Student: The target is an actinomycete protein containing a PadR transcription regulator N-terminal domain, with this sequence: MADSQLRKGVLELIVLASLSRAPAYGGALLQRLENAGMAVSAGTLYPLLNRLKKAGHLAIHWEESPAGPPRKIYTITAAGRSYGERLAGEWRNLAAVVTSHLTALTTDRGDNNAGA

The starting nanobody, numbered sequentially along its chain, is: QVQLQESGGGLVQAGGSLRLSCAAAGRTSSLDDMGWFRQAPGKEREFVGTMDLDDGSTYYADSVKGRFIISRDNAKNTVYLQMNSLKPEDTAVYYCAAREPGYNYSDPGTYWGQGTQVTVSS

The predicted pose of the binder on its target:
Amino acid sequence: MADSQLRKGVLELIVLASLSRAPAYGGALLQRLENAGMAVSAGTLYPLLNRLKKAGHLAIHWEESPAGPPRKIYTITAAGRSYGERLAGEWRNLAAVVTSHLTALTTDRGDNNAGA
Amino acid sequence: QVQLQESGGGLVQAGGSLRLSCAAAGRTSSLDDMGWFRQAPGKEREFVGTMDLDDGSTYYADSVKGRFIISRDNAKNTVYLQMNSLKPEDTAVYYCAAREPGYNYSDPGTYWGQGTQVTVSS
């Protein structure tokens, strides 16, 4: 469960980054995250998308679908990009701190370098 | 999970107006949008319009733009369809539909009402 908590802690940043590269409807975003190694359930992703939309970090627009009613496409806003950039900075600082402490967990033997 | 109940259908003369209601019950906090479809005798079900339940934005089929207005009462979890300038070709069973965030509308709506008949006489 610790891995799940780590993934949830960065999911917001990854979602903003993904939508910064391209807008998506929710199903497409689920697939993008799965392909990127960040698979999440709809029950986790969709409340997050709603929260980001309510906070003004995402907007929607209606896009006609050939199969029926329009799709709801999530788009990152200017505020969302600014928020994502701030989160990315916080992530880089946190990652540096974590990496510094991980050297204490890795041994002097250097065998942790083989997998890079 | 979510139950939808339409009301307000009936018989109206061409040029008249009618207001449909759709009340949602159950786990309604999971819903992303609510809207309306209709099915005339011998025709396929067609999209009428929908409303995003967070920002209130609406989208309408071209055949009803300017004549139909979707609105809501958040205190009652209710969405309305105000139908103005009705024409005989608006005669159909009208269905309320709702969906959860992010899902494709390839099956139109995650949840459906039972339908309410609207008949527009010439």

Tutor: Every structure and binding outcome here comes from computation, with nothing measured.

Student: If D54Q goes into the binder, is the complex predicted to be more or less stable?

Tutor: Less stable. In CDR2, D54 forms salt bridges with the target's K53 and K54. Glutamine still lies against both lysines but has no charge to pair with them, which probably explains the drop. The starting design remains the reference, our best so far.

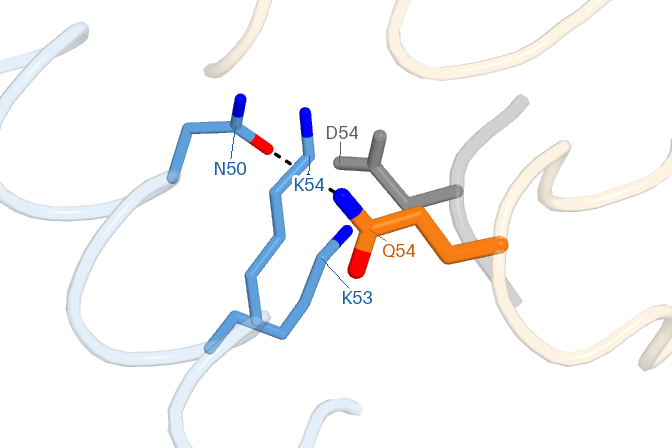
D54Q beside the target's N50, K53 and K54, with the old side chain gray, the new one orange and the target's residues blue. Throughout, dashed lines are the polar contacts of just the one model drawn; some don't hold up in repeat predictions, and the text doesn't count them.

Student: Is the D55Y variant expected to keep, gain or lose binding?

Tutor: It is likely to gain binding. Also in CDR2, D55 only grazes the target's I60. Tyrosine rests against the target's K53 and A59 and hydrogen-bonds to the backbone of its L58. The longer side chain seems to reach surface that aspartate leaves unused. This variant becomes the reference.

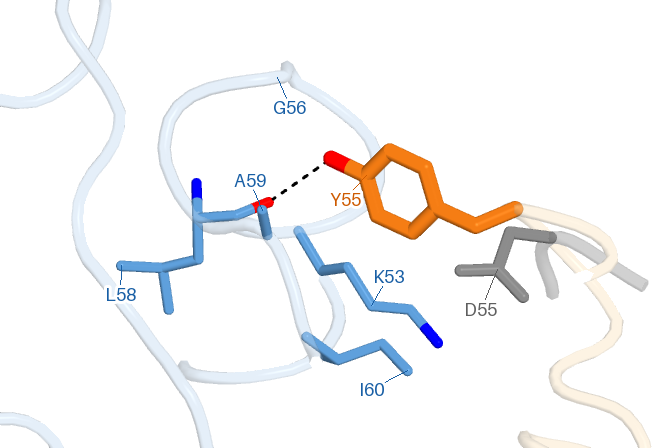
D55Y with the target's K53, L58, A59 and I60.

Student: Is it true that G109D leaves binding unaffected?

Tutor: No, predicted binding rises. Neither residue at this CDR3 position makes a lasting contact with the target. Elsewhere, the binder's Y55 trades the target's A59 for I60 and gains a hydrogen bond to the K53 backbone, but the contacts offer no clear explanation. G109D is carried forward.

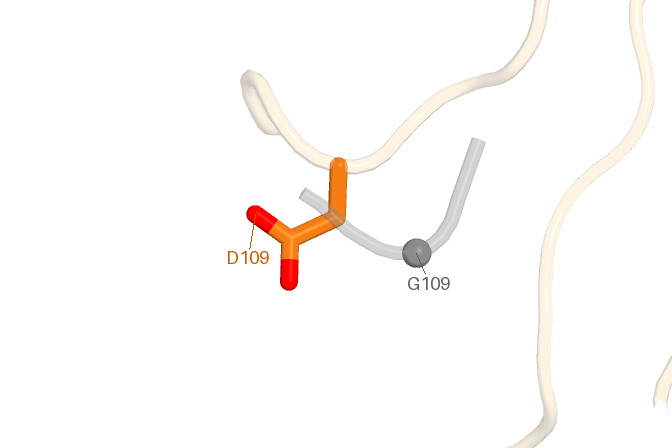
G109D, with no target residue near enough to be drawn.

Student: Can you tell me whether Y59D with Y103L improves or worsens binding?

Tutor: The pair greatly worsens predicted binding. In the reference, Y59 in CDR2 lies against the target's W62 and P70, and Y103 in CDR3 against its Y46. The variant cannot be placed reliably on the target, so its contacts are unknown. Losing both rings may be the cause, but I cannot divide the blame. The reference stays.

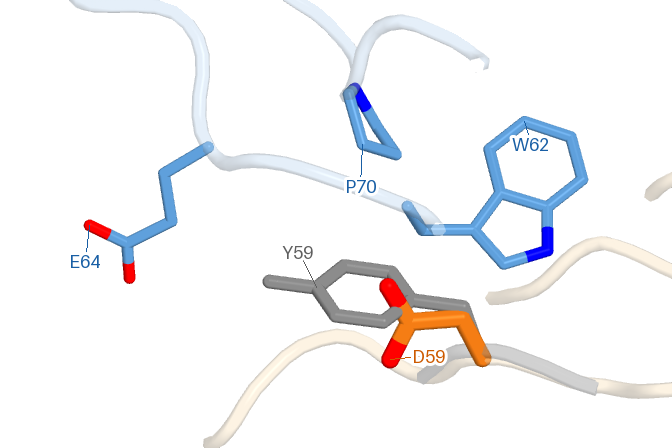
Y59D near the target's W62, E64 and P70, with the variant laid onto the earlier design's pose.

Student: With P101D, would the complex be more or less stable?

Tutor: Much less stable, as modelled. P101 in CDR3 sits against the target's N50, whereas aspartate only brushes Y46, P47 and N50 on that helix. Proline restricts a loop's backbone, so the replacement may sacrifice both shape and a snug fit. We keep proline.

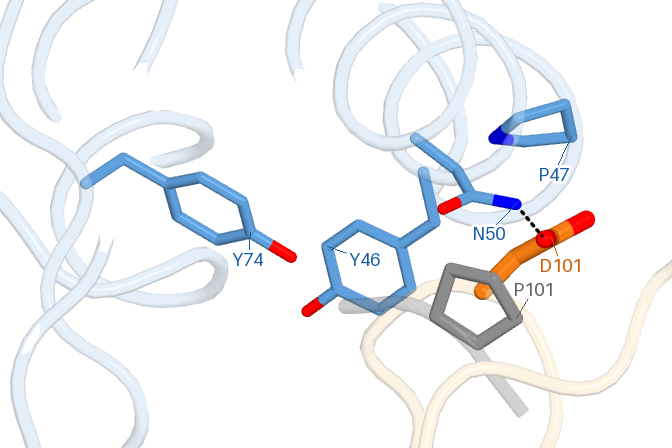
P101D with the target's Y46, P47, N50 and Y74.

Student: Should G102M with Y103L keep, gain or lose binding?

Tutor: It is expected to lose a great deal. The backbone of G102 in CDR3 hydrogen-bonds to the target's Y74. Methionine loses that bond and leans on the target's Y46, while L103 gives up the contact that tyrosine makes there. Either change could be responsible, and neither is kept.

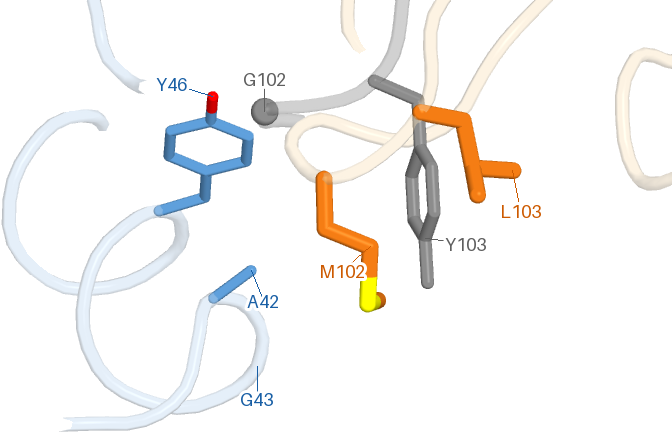
G102M and Y103L near the target's A42, G43 and Y46, with the old binder laid onto the new pose.

Student: Would R99I with S106A leave binding unaffected?

Tutor: No, computed binding rises. Both lie in CDR3. R99 puts a positive charge beside the target's K72, whereas isoleucine only skims its W62. Serine and alanine at 106 both touch the target's P69. The binder's N104 now meets K72 and hydrogen-bonds to its backbone, and Y59 bonds to the target's E64, although the binder's D52 loses its salt bridge to K72. Relief of charge repulsion is plausible, but this variant alone cannot assign credit. It becomes the reference.

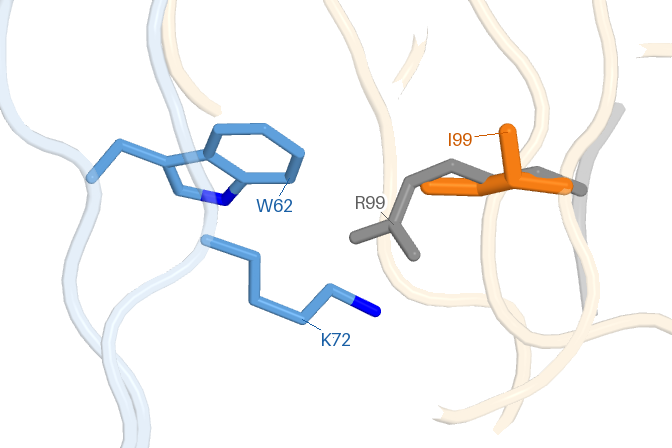
R99I with the target's W62 and K72.

Student: Does Y55W with G102W improve or worsen binding?

Tutor: It worsens sharply in the prediction. Tryptophan at 55 keeps tyrosine's contact with the target's K53. At 102 it presses against the target's G26 and Y46, and the backbone bond to Y74 disappears. I suspect the bulk at 102, though the replacements are not separated. Both are dropped.

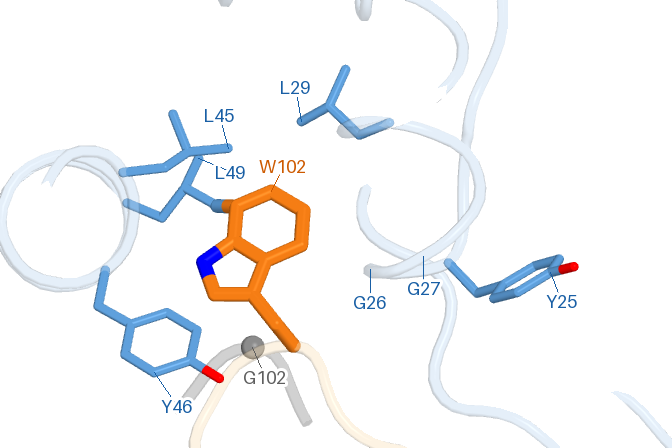
G102W among the target's Y25, G26, L45, Y46 and L49.

Student: With G102M alone, is the complex more or less stable?

Tutor: It is predicted to be far less stable. Methionine reaches the target's Y46, L49, N50, K53 and Y74, but the backbone hydrogen bond to Y74 is again missing. Broader contact evidently need not help: a side chain here may keep the loop from settling close. Glycine stays.

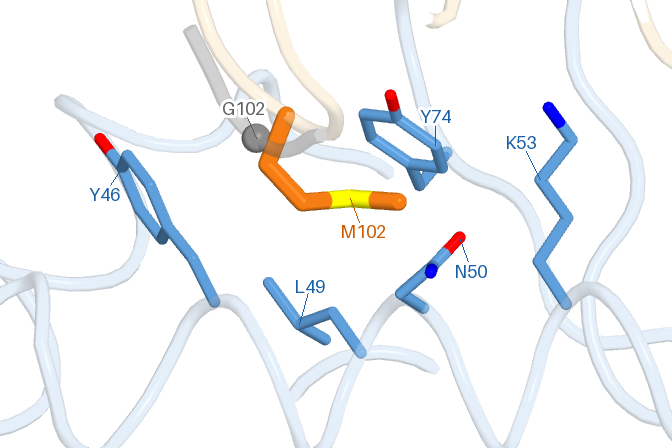
G102M with the target's Y46, L49, N50, K53 and Y74.

Student: Is I99W with Y103F expected to keep, gain or lose binding?

Tutor: It is likely to lose heavily. In the reference, I99 just reaches the target's W62 and Y103 rests on its Y46. The variant has no trustworthy binding arrangement to inspect. Tryptophan adds bulk and phenylalanine removes a hydroxyl, but which matters is unresolved. The reference stands.

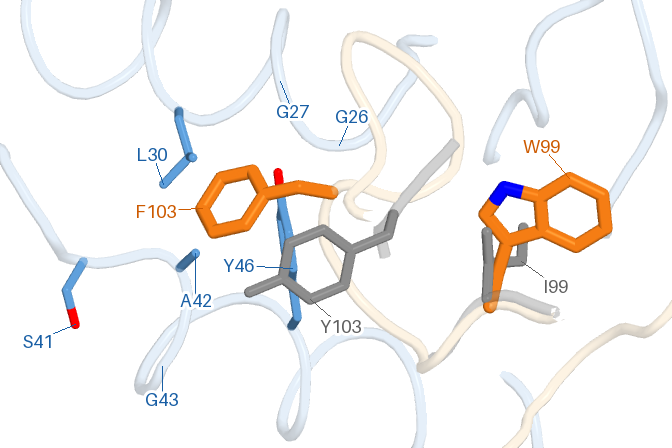
Y103F and I99W, with the target's G26, A42, G43 and Y46 drawn and the variant laid onto the earlier design's pose.

Student: Is it true that A106S leaves binding unaffected?

Tutor: Yes, predicted binding is essentially unchanged. Both small side chains touch the target's P69. Since this undoes S106A, it suggests that R99I supplied that pair's gain. The reference keeps alanine.

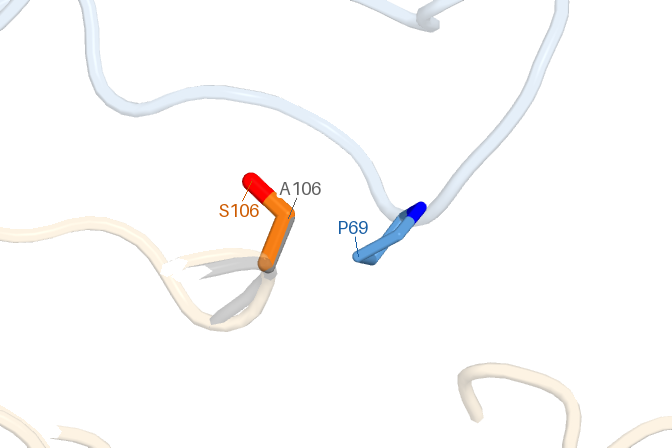
A106S beside the target's P69.

Student: Does Y59I improve or worsen binding?

Tutor: It worsens modelled binding. Isoleucine retains contact with the target's W62 and P70 but cannot make tyrosine's hydrogen bond to E64. The binder's Y105 and A106 also lose contact with the target's W62 and P69, respectively. A hydrophobic side chain alone seems insufficient, so tyrosine stays.

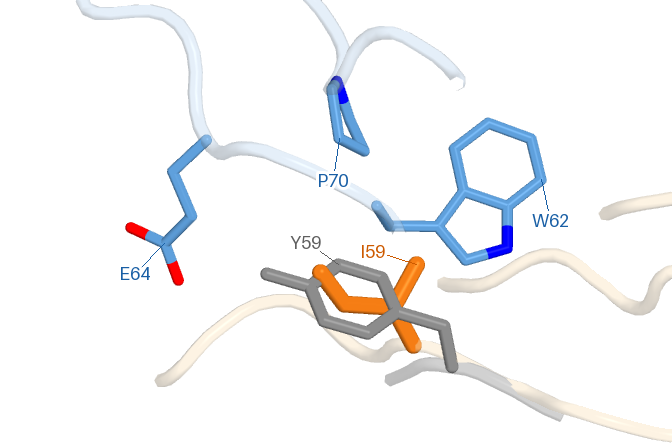
Y59I with the target's W62, E64 and P70.

Student: If P101E goes in, is the complex more or less stable?

Tutor: Less stable, by prediction. Glutamate keeps proline's contact with the target's N50 and adds a salt bridge to K53 and a hydrogen bond to Y74. Those gains do not explain a loss. As with aspartate, giving up proline's rigidity may be the cost. The reference is unchanged.

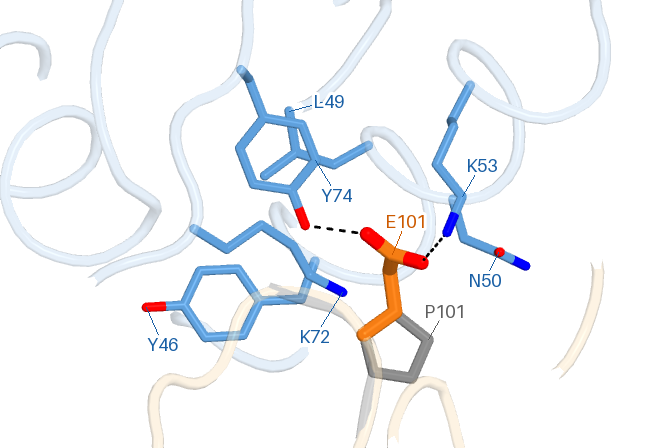
P101E with the target's N50, K53 and Y74.

Student: Should G102N keep, gain or lose binding?

Tutor: A large loss is expected. Asparagine hydrogen-bonds to the target's Y74 and the backbone of its Y46, but these take the place of glycine's own backbone bond to Y74. A polar side chain apparently cannot substitute for that close approach. Glycine remains.

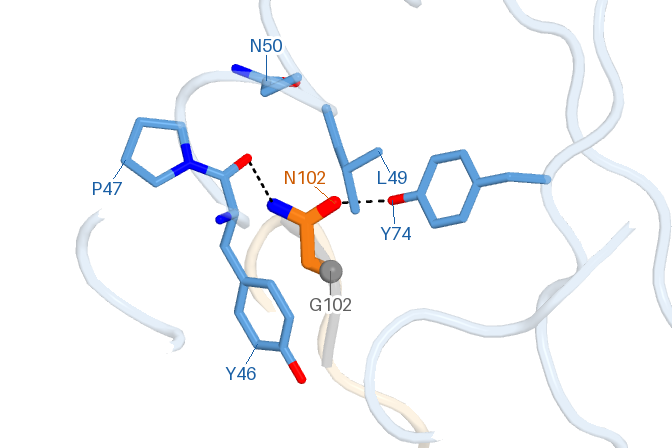
G102N with the target's Y46, N50 and Y74.

Student: Would D33A with Y103I leave binding unaffected?

Tutor: No, predicted binding drops. D33 in CDR1 forms a salt bridge with the target's K72; alanine loses it and touches W62 instead. Isoleucine at 103 still meets the target's Y46. Either the missing charge or the missing ring could matter, and we adopt neither replacement.

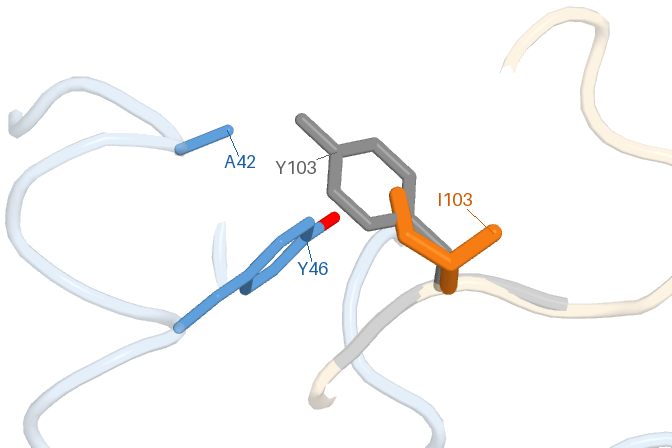
Y103I beside the target's A42 and Y46.

Student: Can you tell me whether Y105V improves or worsens binding?

Tutor: It worsens computed binding severely. Y105 in CDR3 spans the target's W62 and P69, while valine reaches only P69. The binder's Y59 also loses its bond to the target's E64. Valine is probably too short to fill this space, so the reference holds.

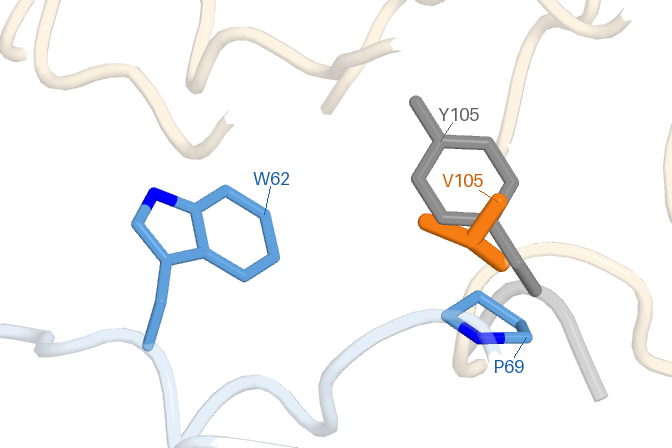
Y105V with the target's W62 and P69.

Student: With Y105F, would the complex be more or less stable?

Tutor: About equally stable in the model. Phenylalanine preserves the contacts with the target's W62 and P69, suggesting that the ring matters and the hydroxyl is dispensable. The binder's N104 stops resting against the target's K72, so that loss, also seen in several poorer variants, need not be costly by itself. The reference retains tyrosine.

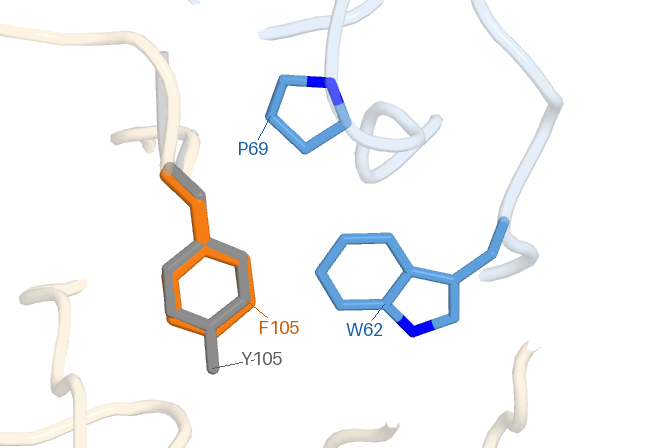
Y105F with the target's W62 and P69.

Student: Is G102I expected to keep, gain or lose binding?

Tutor: It is likely to lose substantially. Isoleucine contacts the target's G26, Y46 and L49, but the backbone bond to Y74 goes. Flexible, polar and branched side chains all fare badly here, which suggests that the loop needs glycine's small size or backbone freedom. It is not kept.

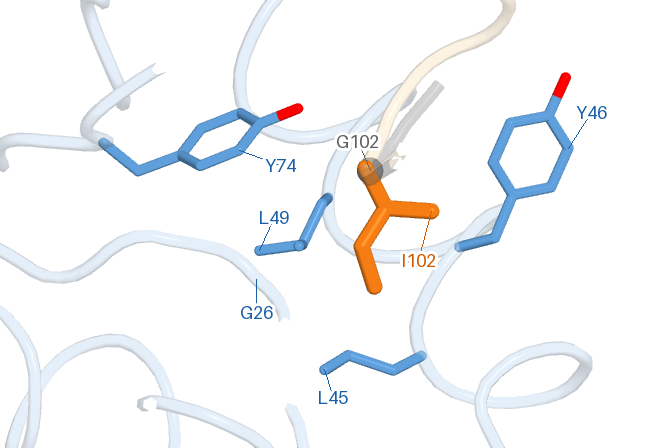
G102I with the target's G26, Y46, L49 and Y74.

Student: Which design is best overall?

Tutor: The one carrying D55Y, R99I, S106A and G109D, which has a confidently modelled interface and is predicted to bind far better than the start. Its sequence is: QVQLQESGGGLVQAGGSLRLSCAAAGRTSSLDDMGWFRQAPGKEREFVGTMDLDYGSTYYADSVKGRFIISRDNAKNTVYLQMNSLKPEDTAVYYCAAIEPGYNYADPDTYWGQGTQVTVSS

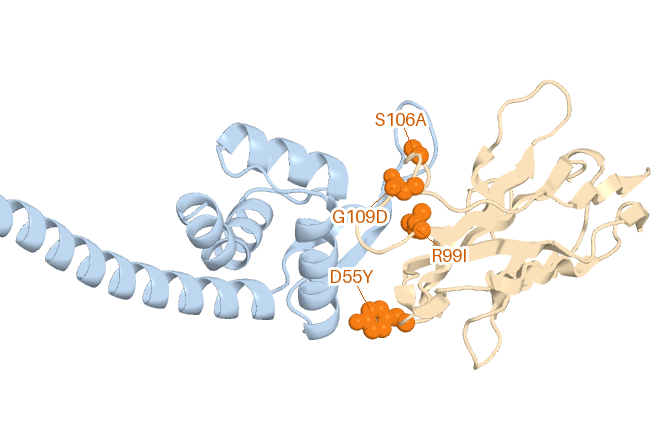
The whole final complex, with the target pale blue, the binder pale orange and the side chains that differ from the start as orange spheres.

Student: What does this target want from a binder?

Tutor: The predictions favor acidic side chains facing the target's K53, K54 and K72. The binder's D32, D33, D52 and D54 supply them, with the clearest evidence for D54. They also favor tyrosine at binder position 55, against the target's K53, and isoleucine over arginine at 99, where a positive charge would sit near the target's K72.

Around the target's W62, P69 and P70, they favor aromatic rings: tyrosine at 59, which also bonds to the target's E64, and tyrosine or phenylalanine at 105, supported by framework residues F37 and F47. Alanine and serine both suit 106, and aspartate is preferred at 109 for unclear reasons.

Near the target's Y46, N50 and Y74, they favor keeping the binder's P101 and G102. Y103 is also the cautious choice, though it is never changed alone. The changes to avoid are neutralizing D54, removing the ring at 59 or 105, putting an acid at 101 and, above all, adding a side chain at 102, however many new contacts it offers.